# Side-chain changes in a nanobody designed against a Tachysurus vachellii chemokine-like protein

The target was a chemokine interleukin-8-like domain-containing protein from Tachysurus vachellii.

Target sequence, possibly a single domain of the protein: MTEGLFIQQPRCKCTKTIPMKFPDHLIVKMEKFQPGPHCKNTEIIATVKLIKLFTRCLNPDDVQVQNALKRRNLV

Starting nanobody binder, numbered sequentially along the chain: EVQLVESGGGLVQAGGSLRLSCVASGITLRDSATAWYRQPPGNERDWVATIALSKTNYADSVKGRFTVSRDNAKNTLYLQMNSLEPEDTATYYCWDLERDIWGQGTLVTVSS

Co-folded model of the target and the binder:
């Protein structure tokens, strides 16, 4: 009764991306997600550590992002 | 609400110097990663410099000429620009990594 069934359309994990113009060592993890049934875009998610950990989506078309993936053997 | 406000832009002759300011509210710059970008007329925004937790990085095109610094007491980011060249003409923006927030920009015009 209180629970409605919300069938949402499949959605990408990233709604927007940020520029990768910060020191590479702040990125403690990068994950690359290939296009699939729920998102036609390649998605790059970086886990960043400043004082705390947070995640941000990076633009796959950015040369800086591709270089960071290459450094981590993710391309 | 987080807000970044740039100032200090203007017209300057080649070889001259200019200092830009970015005053932050709603965040503490000491604990953040912030950066300067610039957008030349008709072009994309290009990275200039970043300061994160006391470490600084610069684009090759500005190394040795530009210095980014932060005044924690005033919660203000600075960009000292020396030996300015006409190709440094652009709108300069500050940006905060954690919140993905940009300032409104300040125009720098370098004449020959």
């Amino acid at each position: 009764m209180t629970e409605g069934l919300f069938i949402q359309q499949p959605r990408c994990k990233c709604t927007k991306t940020i520029p990768m113009k910060f020191p590479d060592h702040l990125i403690v993890k990068m994950e690359k997600f290939q296009p699939g049934p729920h998102c036609k875009n390649t998605e790059i998610i970086a886990t960043v550590k400043l004082i705390k950990l947070f995640t941000r989506c990076l633009n796959p078309d950015d040369v800086q992002v591709q270089n960071a993936l290459k450094r981590r053997n993710l391309v | 609400e987080v807000q970044l406000v740039e100032s200090g832009g203007g017209l300057v002759q080649a070889g001259g110097s200019l200092r830009l300011s970015c005053v932050a509210s709603g965040i503490t710059l000491r604990d953040s990663a912030t950066a300067w970008y610039r957008q030349p007329p008709g072009n994309e925004r290009d990275w200039v410099a970043t300061i994160a937790l006391s470490k600084t990085n610069y684009a090759d095109s500005v190394k040795g000429r530009f210095t980014v610094s932060r005044d924690n007491a005033k919660n203000t980011l600075y960009l000292q620009m020396n030996s300015l060249e006409p190709e440094d003409t652009a709108t300069y923006y500050c940006w905060d990594l954690e919140r993905d927030i940009w300032g409104q920009g300040t125009l720098v015009t370098v004449s020959s």

All structures and outcomes were computed by structure prediction rather than measured, and real binding may differ.

## 1. Lys55 to Glu

The Lys55 to Glu mutant showed enhanced predicted binding. The starting binder had no reliable pose, whereas in the mutant, Glu55 of CDR2 rested against target Pro23 and His25 and hydrogen-bonded to the histidine. An acidic side chain plausibly suited this lysine-rich target better than another positive charge. The mutant became the baseline.

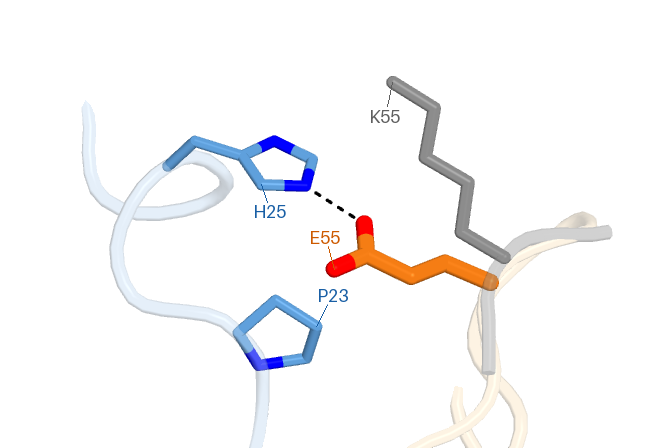
Lys55 to Glu beside target Pro23 and His25, with the old side chain gray, the new one orange and target residues blue. Throughout, dashed lines are the polar contacts of just the one model drawn; the description keeps to bonds found in a majority of the models.

## 2. Ala33 to Ile

Introduced into the binder, Ala33 to Ile compromised the predicted affinity. Ala33, in CDR1, had lain against target Leu50, but with isoleucine the binder could not be placed with confidence. The site may have had too little room for a branched side chain. Alanine was retained.

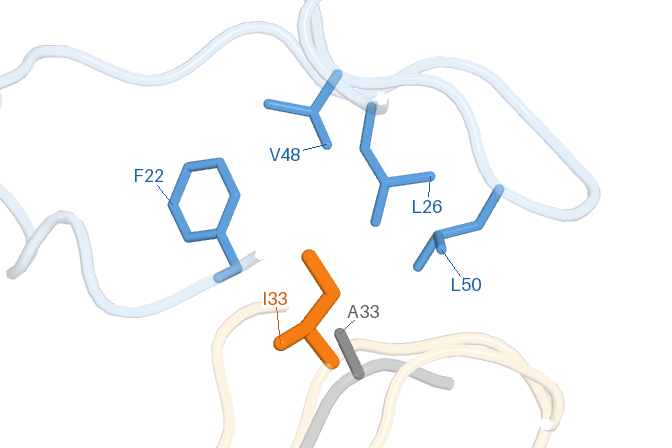
Ala33 to Ile near target Phe22, Leu26, Val48 and Leu50.

## 3. Leu97 to Tyr and Glu98 to Val

Leu97 to Tyr with Glu98 to Val produced looser predicted binding than the baseline. In CDR3, Leu97 had contacted target Phe22 and Phe54, while Glu98 had contacted target Phe54 and formed a salt bridge with target Lys52. Both had made backbone hydrogen bonds to target Arg56. The mutant lacked a dependable pose, so neither change could be singled out, and both were discarded.

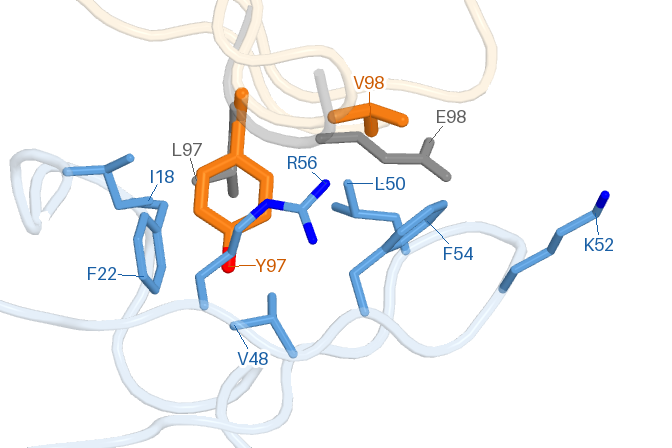
Leu97 to Tyr and Glu98 to Val near target Phe22, Lys52, Phe54 and Arg56.

## 4. Glu98 to His

The Glu98 to His variant was predicted to bind about as well as the baseline. Histidine gave up the salt bridge with target Lys52 but kept the packing against target Phe54 and the backbone hydrogen bond to target Arg56. The charge pair therefore appeared dispensable, perhaps because exposed salt bridges compete with water. The baseline was unchanged.

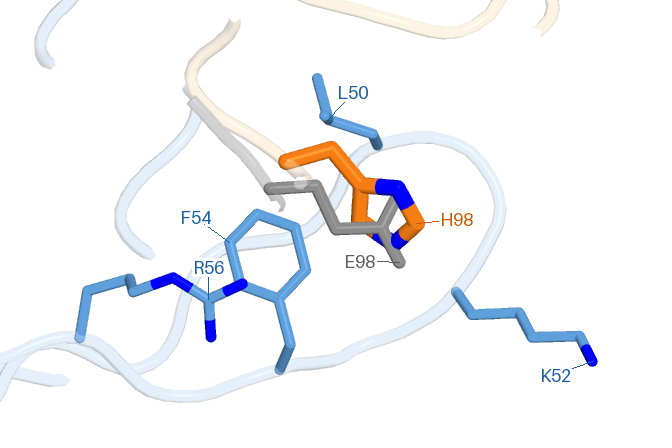
Glu98 to His near target Leu50, Lys52, Phe54 and Arg56.

## 5. Glu98 to Leu

In the Glu98 to Leu variant, the modelled interaction with the target was strengthened. Leucine replaced the salt bridge with packing against target Leu50 and Lys52, while preserving the contacts with target Phe54 and Arg56. Binder Leu97 also reached target Leu50, although binder Ala33 lost it. An aliphatic side chain probably matched this largely nonpolar patch, which included the hydrocarbon stem of the lysine. This mutant became the baseline.

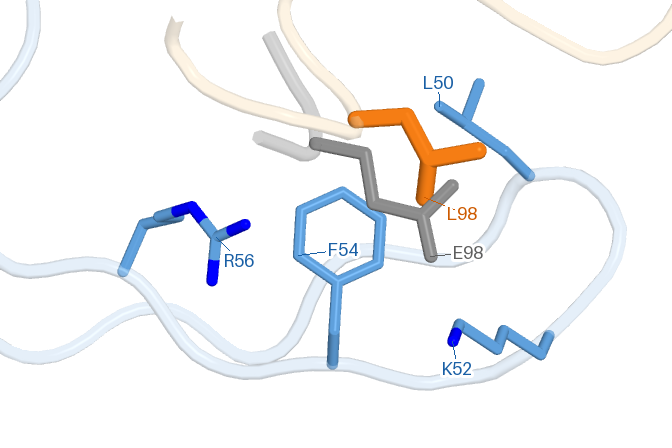
Glu98 to Leu near target Leu50, Lys52, Phe54 and Arg56.

## 6. Ala52 to Ser and Leu98 to Phe

Together, Ala52 to Ser and Leu98 to Phe sharply reduced predicted affinity. Ser52, in CDR2, contacted target Pro23 as alanine had. Phe98 retained target Leu50, Phe54 and Arg56 as partners but lost target Lys52, and binder Leu97 no longer met target Leu50. Either a rigid ring at position 98 or a hydroxyl beside the proline could have been costly. Neither change was kept.

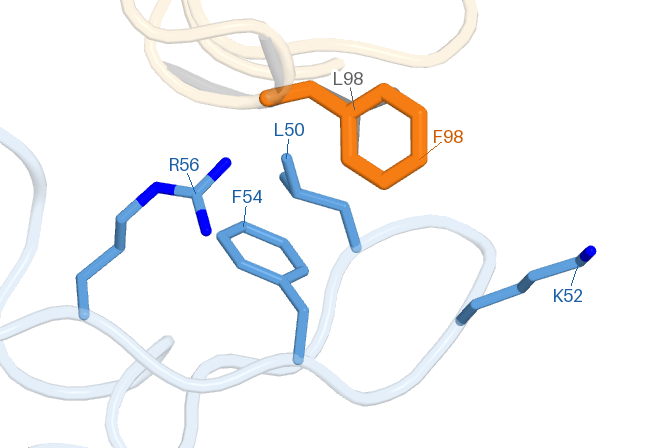
Leu98 to Phe near target Leu50, Lys52, Phe54 and Arg56.

## 7. Leu97 to Phe and Leu98 to Phe

The mutant carrying Leu97 to Phe and Leu98 to Phe showed greatly diminished predicted binding. The two leucines had together covered target Phe22, Leu50, Lys52 and Phe54, but no credible pose emerged with phenylalanines. Since the earlier mutant containing Phe98 had still docked, and the one containing Tyr97 had not, a ring at position 97 may have been especially hard to accommodate. Both leucines stayed.

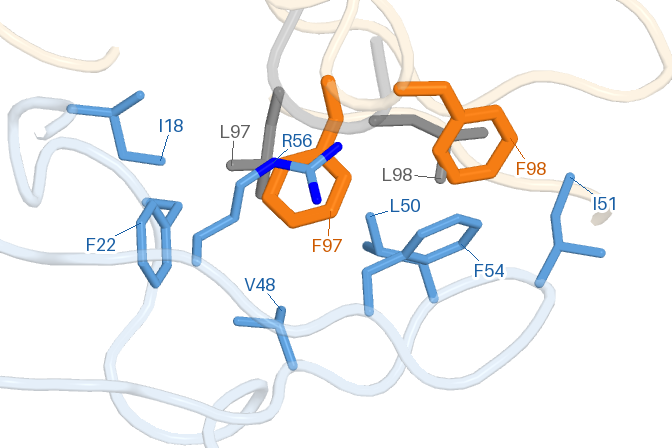
Leu97 to Phe and Leu98 to Phe near target Phe22, Val48, Leu50 and Phe54.

## 8. Asn57 to Trp

Placing Asn57 to Trp in the binder lowered the computed affinity. Asn57, in CDR2, had only grazed target Pro23, whereas tryptophan lay against both target Phe22 and Pro23. However, binder Ala52 lost target Pro23, binder Trp95 lost target Ile18, and binder Leu97 lost target Leu50. The bulky indole seemed to gain local contact by unsettling the wider interface, and it was not adopted.

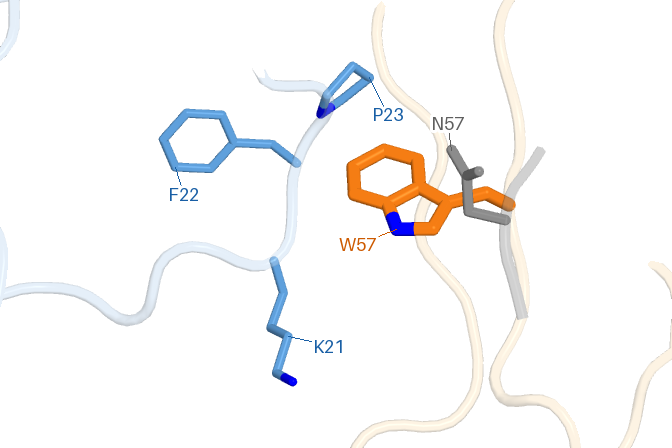
Asn57 to Trp near target Lys21, Phe22 and Pro23.

## 9. Thr28 to Ile and Arg99 to Tyr

Compared with the baseline, Thr28 to Ile with Arg99 to Tyr produced tighter predicted binding. Position 28, in CDR1, made no consistent target contact before or after, and Tyr99, in CDR3, merely brushed target Arg56 as arginine had. Binder Leu97 gained a backbone hydrogen bond to target Arg56 and lost contact with target Leu50. Removing a positive charge near the target arginine may have helped, but the contacts did not establish which change mattered. Both entered the baseline.

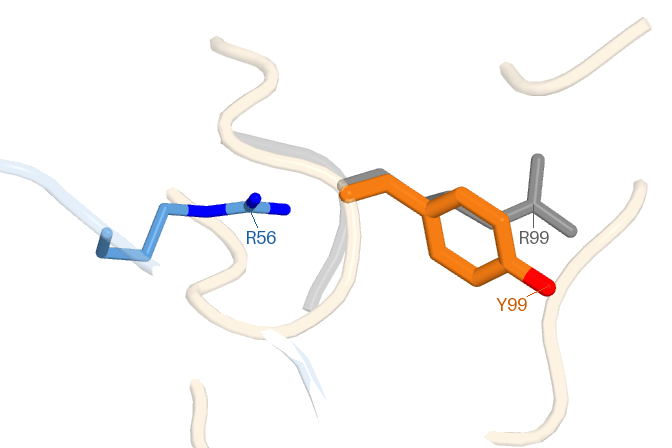
Arg99 to Tyr beside target Arg56.

## 10. Asn57 to Met and Tyr99 to Leu

The variant combining Asn57 to Met and Tyr99 to Leu roughly matched the baseline in predicted affinity. Met57 settled against target Phe22 and Pro23, and binder Glu55 gained packing against target His25. Leu99, like tyrosine, had only marginal contact with target Arg56. The added packing brought no net benefit, although opposing effects of the two changes could not be excluded. Neither was carried forward.

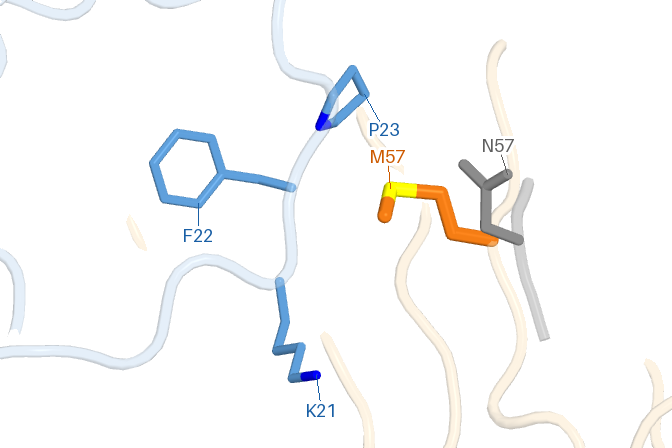
Asn57 to Met near target Lys21, Phe22 and Pro23.

## 11. Leu98 to Gln

In the Leu98 to Gln variant, the predicted interaction was weakened. Glutamine kept the contact with target Phe54 and the backbone hydrogen bond to target Arg56, but no longer packed against target Leu50 or Lys52. This supported the inference that the patch preferred an aliphatic side chain to a polar one of similar size. Leucine remained.

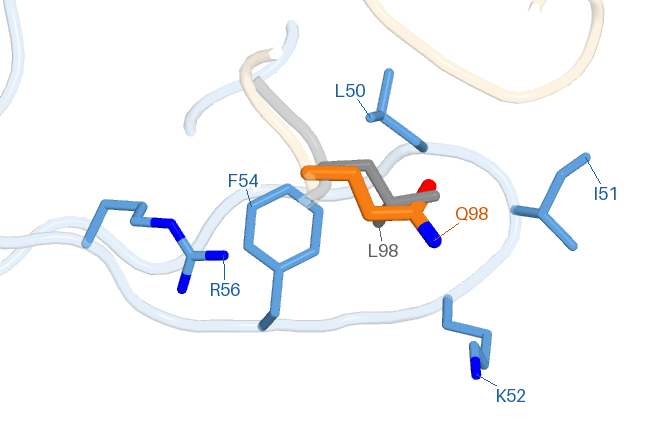
Leu98 to Gln near target Leu50, Lys52, Phe54 and Arg56.

## 12. Leu97 to Met and Leu98 to Asn

The paired changes Leu97 to Met and Leu98 to Asn severely compromised predicted affinity. Met97 kept target Phe22 and reached target Ile18, Val48 and Leu50, but lost target Phe54 and the backbone hydrogen bond to target Arg56. Asn98 lost the same packing as glutamine had, and binder Ala52 parted from target Pro23. The polar residue at position 98 probably contributed, although the share of each change was unresolved. Both were dropped.

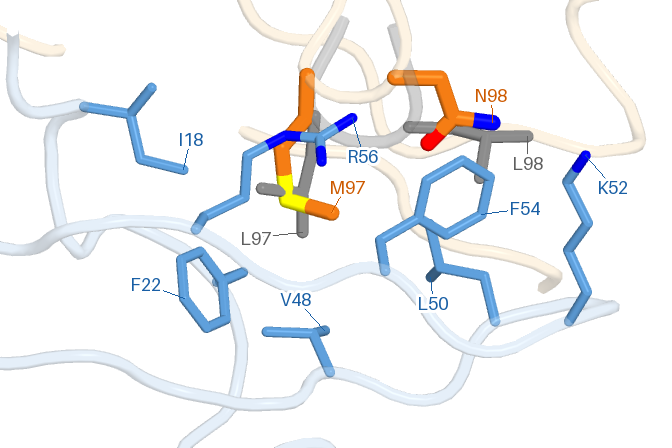
Leu97 to Met and Leu98 to Asn near target Ile18, Phe22, Leu50, Phe54 and Arg56.

## 13. Thr50 to Gln

The Thr50 to Gln mutant showed diminished predicted binding. Thr50, in CDR2, had hydrogen-bonded to the backbone of target Lys21, whereas glutamine only skimmed target Lys21, Phe22 and Pro23. The longer side chain apparently could not position its polar group as the short threonine did. The baseline was kept.

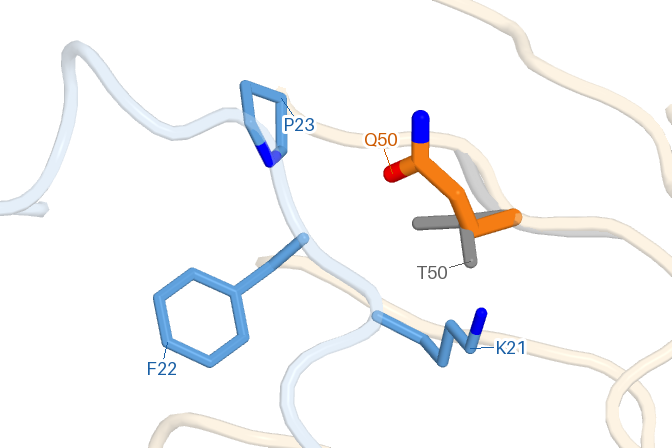
Thr50 to Gln near target Lys21, Phe22 and Pro23.

## 14. Ala52 to Gly and Asp100 to Glu

Introduced together, Ala52 to Gly and Asp100 to Glu left the predicted affinity much lower. Glycine lost the contact that alanine had made with target Pro23. Glu100, in CDR3, kept the aspartate's salt bridge to target Lys16 and contact with target Ile18, and added a salt bridge and packing with target Arg56. Contact with target Leu50 passed from binder Leu98 to Leu97. The missing methyl group or a more flexible CDR2 may have outweighed the new charge pair, but neither change was tested alone. Both were set aside.

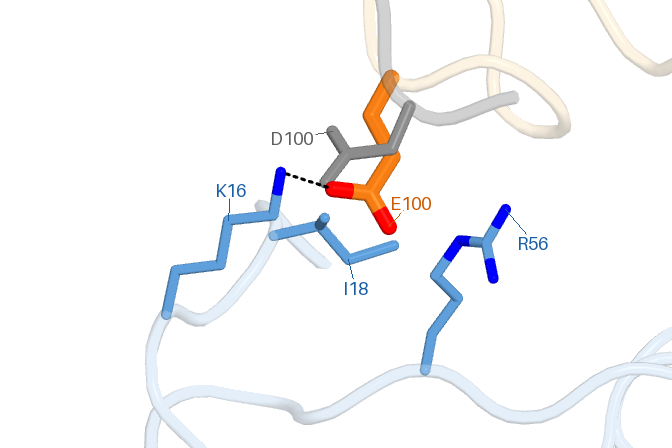
Asp100 to Glu near target Lys16, Ile18 and Arg56.

## 15. Thr56 to Ile and Asn57 to Ile

Relative to the baseline, Thr56 to Ile with Asn57 to Ile gave tighter predicted binding. Binder position 56, in CDR2, had no persistent target contact in either form. Ile57 exchanged a glancing contact with target Pro23 for packing against target Phe22, which binder Thr50 now also met, while binder Leu98 lost target Leu50. Tryptophan and methionine had reached the same phenylalanine without net gain, so the compact shape of Ile57 or an indirect effect of Ile56 may have been responsible. The pair joined the baseline.

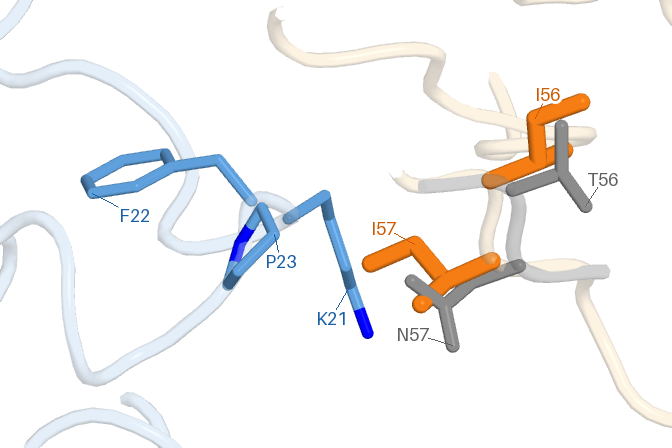
Thr56 to Ile and Asn57 to Ile near target Lys21, Phe22 and Pro23.

## 16. Ser32 to Pro and Thr50 to Met

The Ser32 to Pro and Thr50 to Met changes greatly reduced predicted affinity and left the pose uncertain. Ser32, in CDR1, had lightly touched target Leu50, and Thr50 had engaged target Phe22 and the backbone of target Lys21. Methionine could not supply the threonine's hydroxyl, and proline may have distorted CDR1, but their effects could not be separated. Neither was retained.

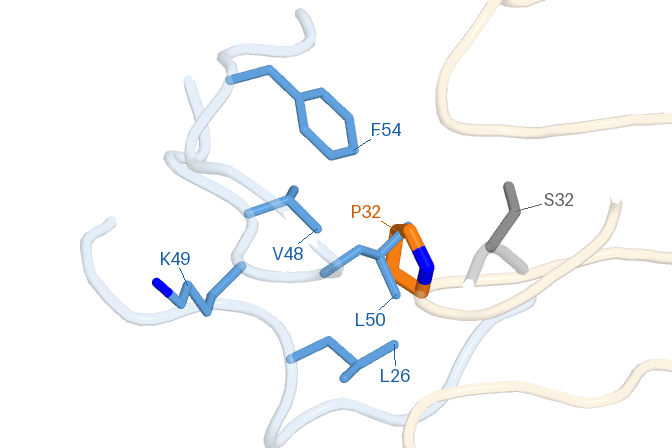
Ser32 to Pro, with the mutant overlaid on the baseline pose, near target Leu26, Val48, Leu50 and Phe54.

## Best design and target preferences

The best design was mutant 15, which carried Thr28 to Ile, Lys55 to Glu, Thr56 to Ile, Asn57 to Ile, Glu98 to Leu and Arg99 to Tyr. It had a confidently modelled interface and was predicted to bind far better than the starting nanobody.

Final sequence: EVQLVESGGGLVQAGGSLRLSCVASGIILRDSATAWYRQPPGNERDWVATIALSEIIYADSVKGRFTVSRDNAKNTLYLQMNSLEPEDTATYYCWDLLYDIWGQGTLVTVSS

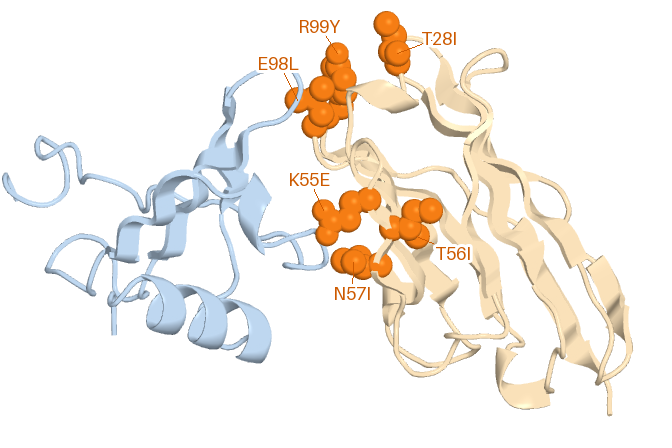
The whole final complex, with the target pale blue, the binder pale orange and side chains that differ from the start as orange spheres.

The predictions favored aliphatic packing in CDR3, with Leu97 against target Phe22 and Phe54, Leu98 against target Lys52 and Phe54, and both backbones hydrogen-bonded to target Arg56. Alongside them, binder Trp95 covered target Ile18 and binder Asp100 paired with target Lys16. In CDR2, they favored a short hydroxyl-bearing residue at position 50 for the backbone of target Lys21, and glutamate over lysine at position 55 beside target His25. Less certainly, they favored Ala52 against target Pro23 and Ile57 against target Phe22. Binder Ala33 and Leu53 met target Leu50, binder Asp31 met target Ile51, and framework Tyr37 and Trp47 met target Pro19 and Lys21, respectively.

The predictions disfavored isoleucine in place of the small Ala33, longer side chains at binder position 50, tryptophan at 57 and polar amides at 98. Mutants with tyrosine or phenylalanine at binder positions 97 or 98, or with Ala52 replaced, also fared poorly, although always in combinations. Overall, the models favored small to medium nonpolar side chains around precisely placed hydrogen bonds, rather than added bulk or additional salt bridges.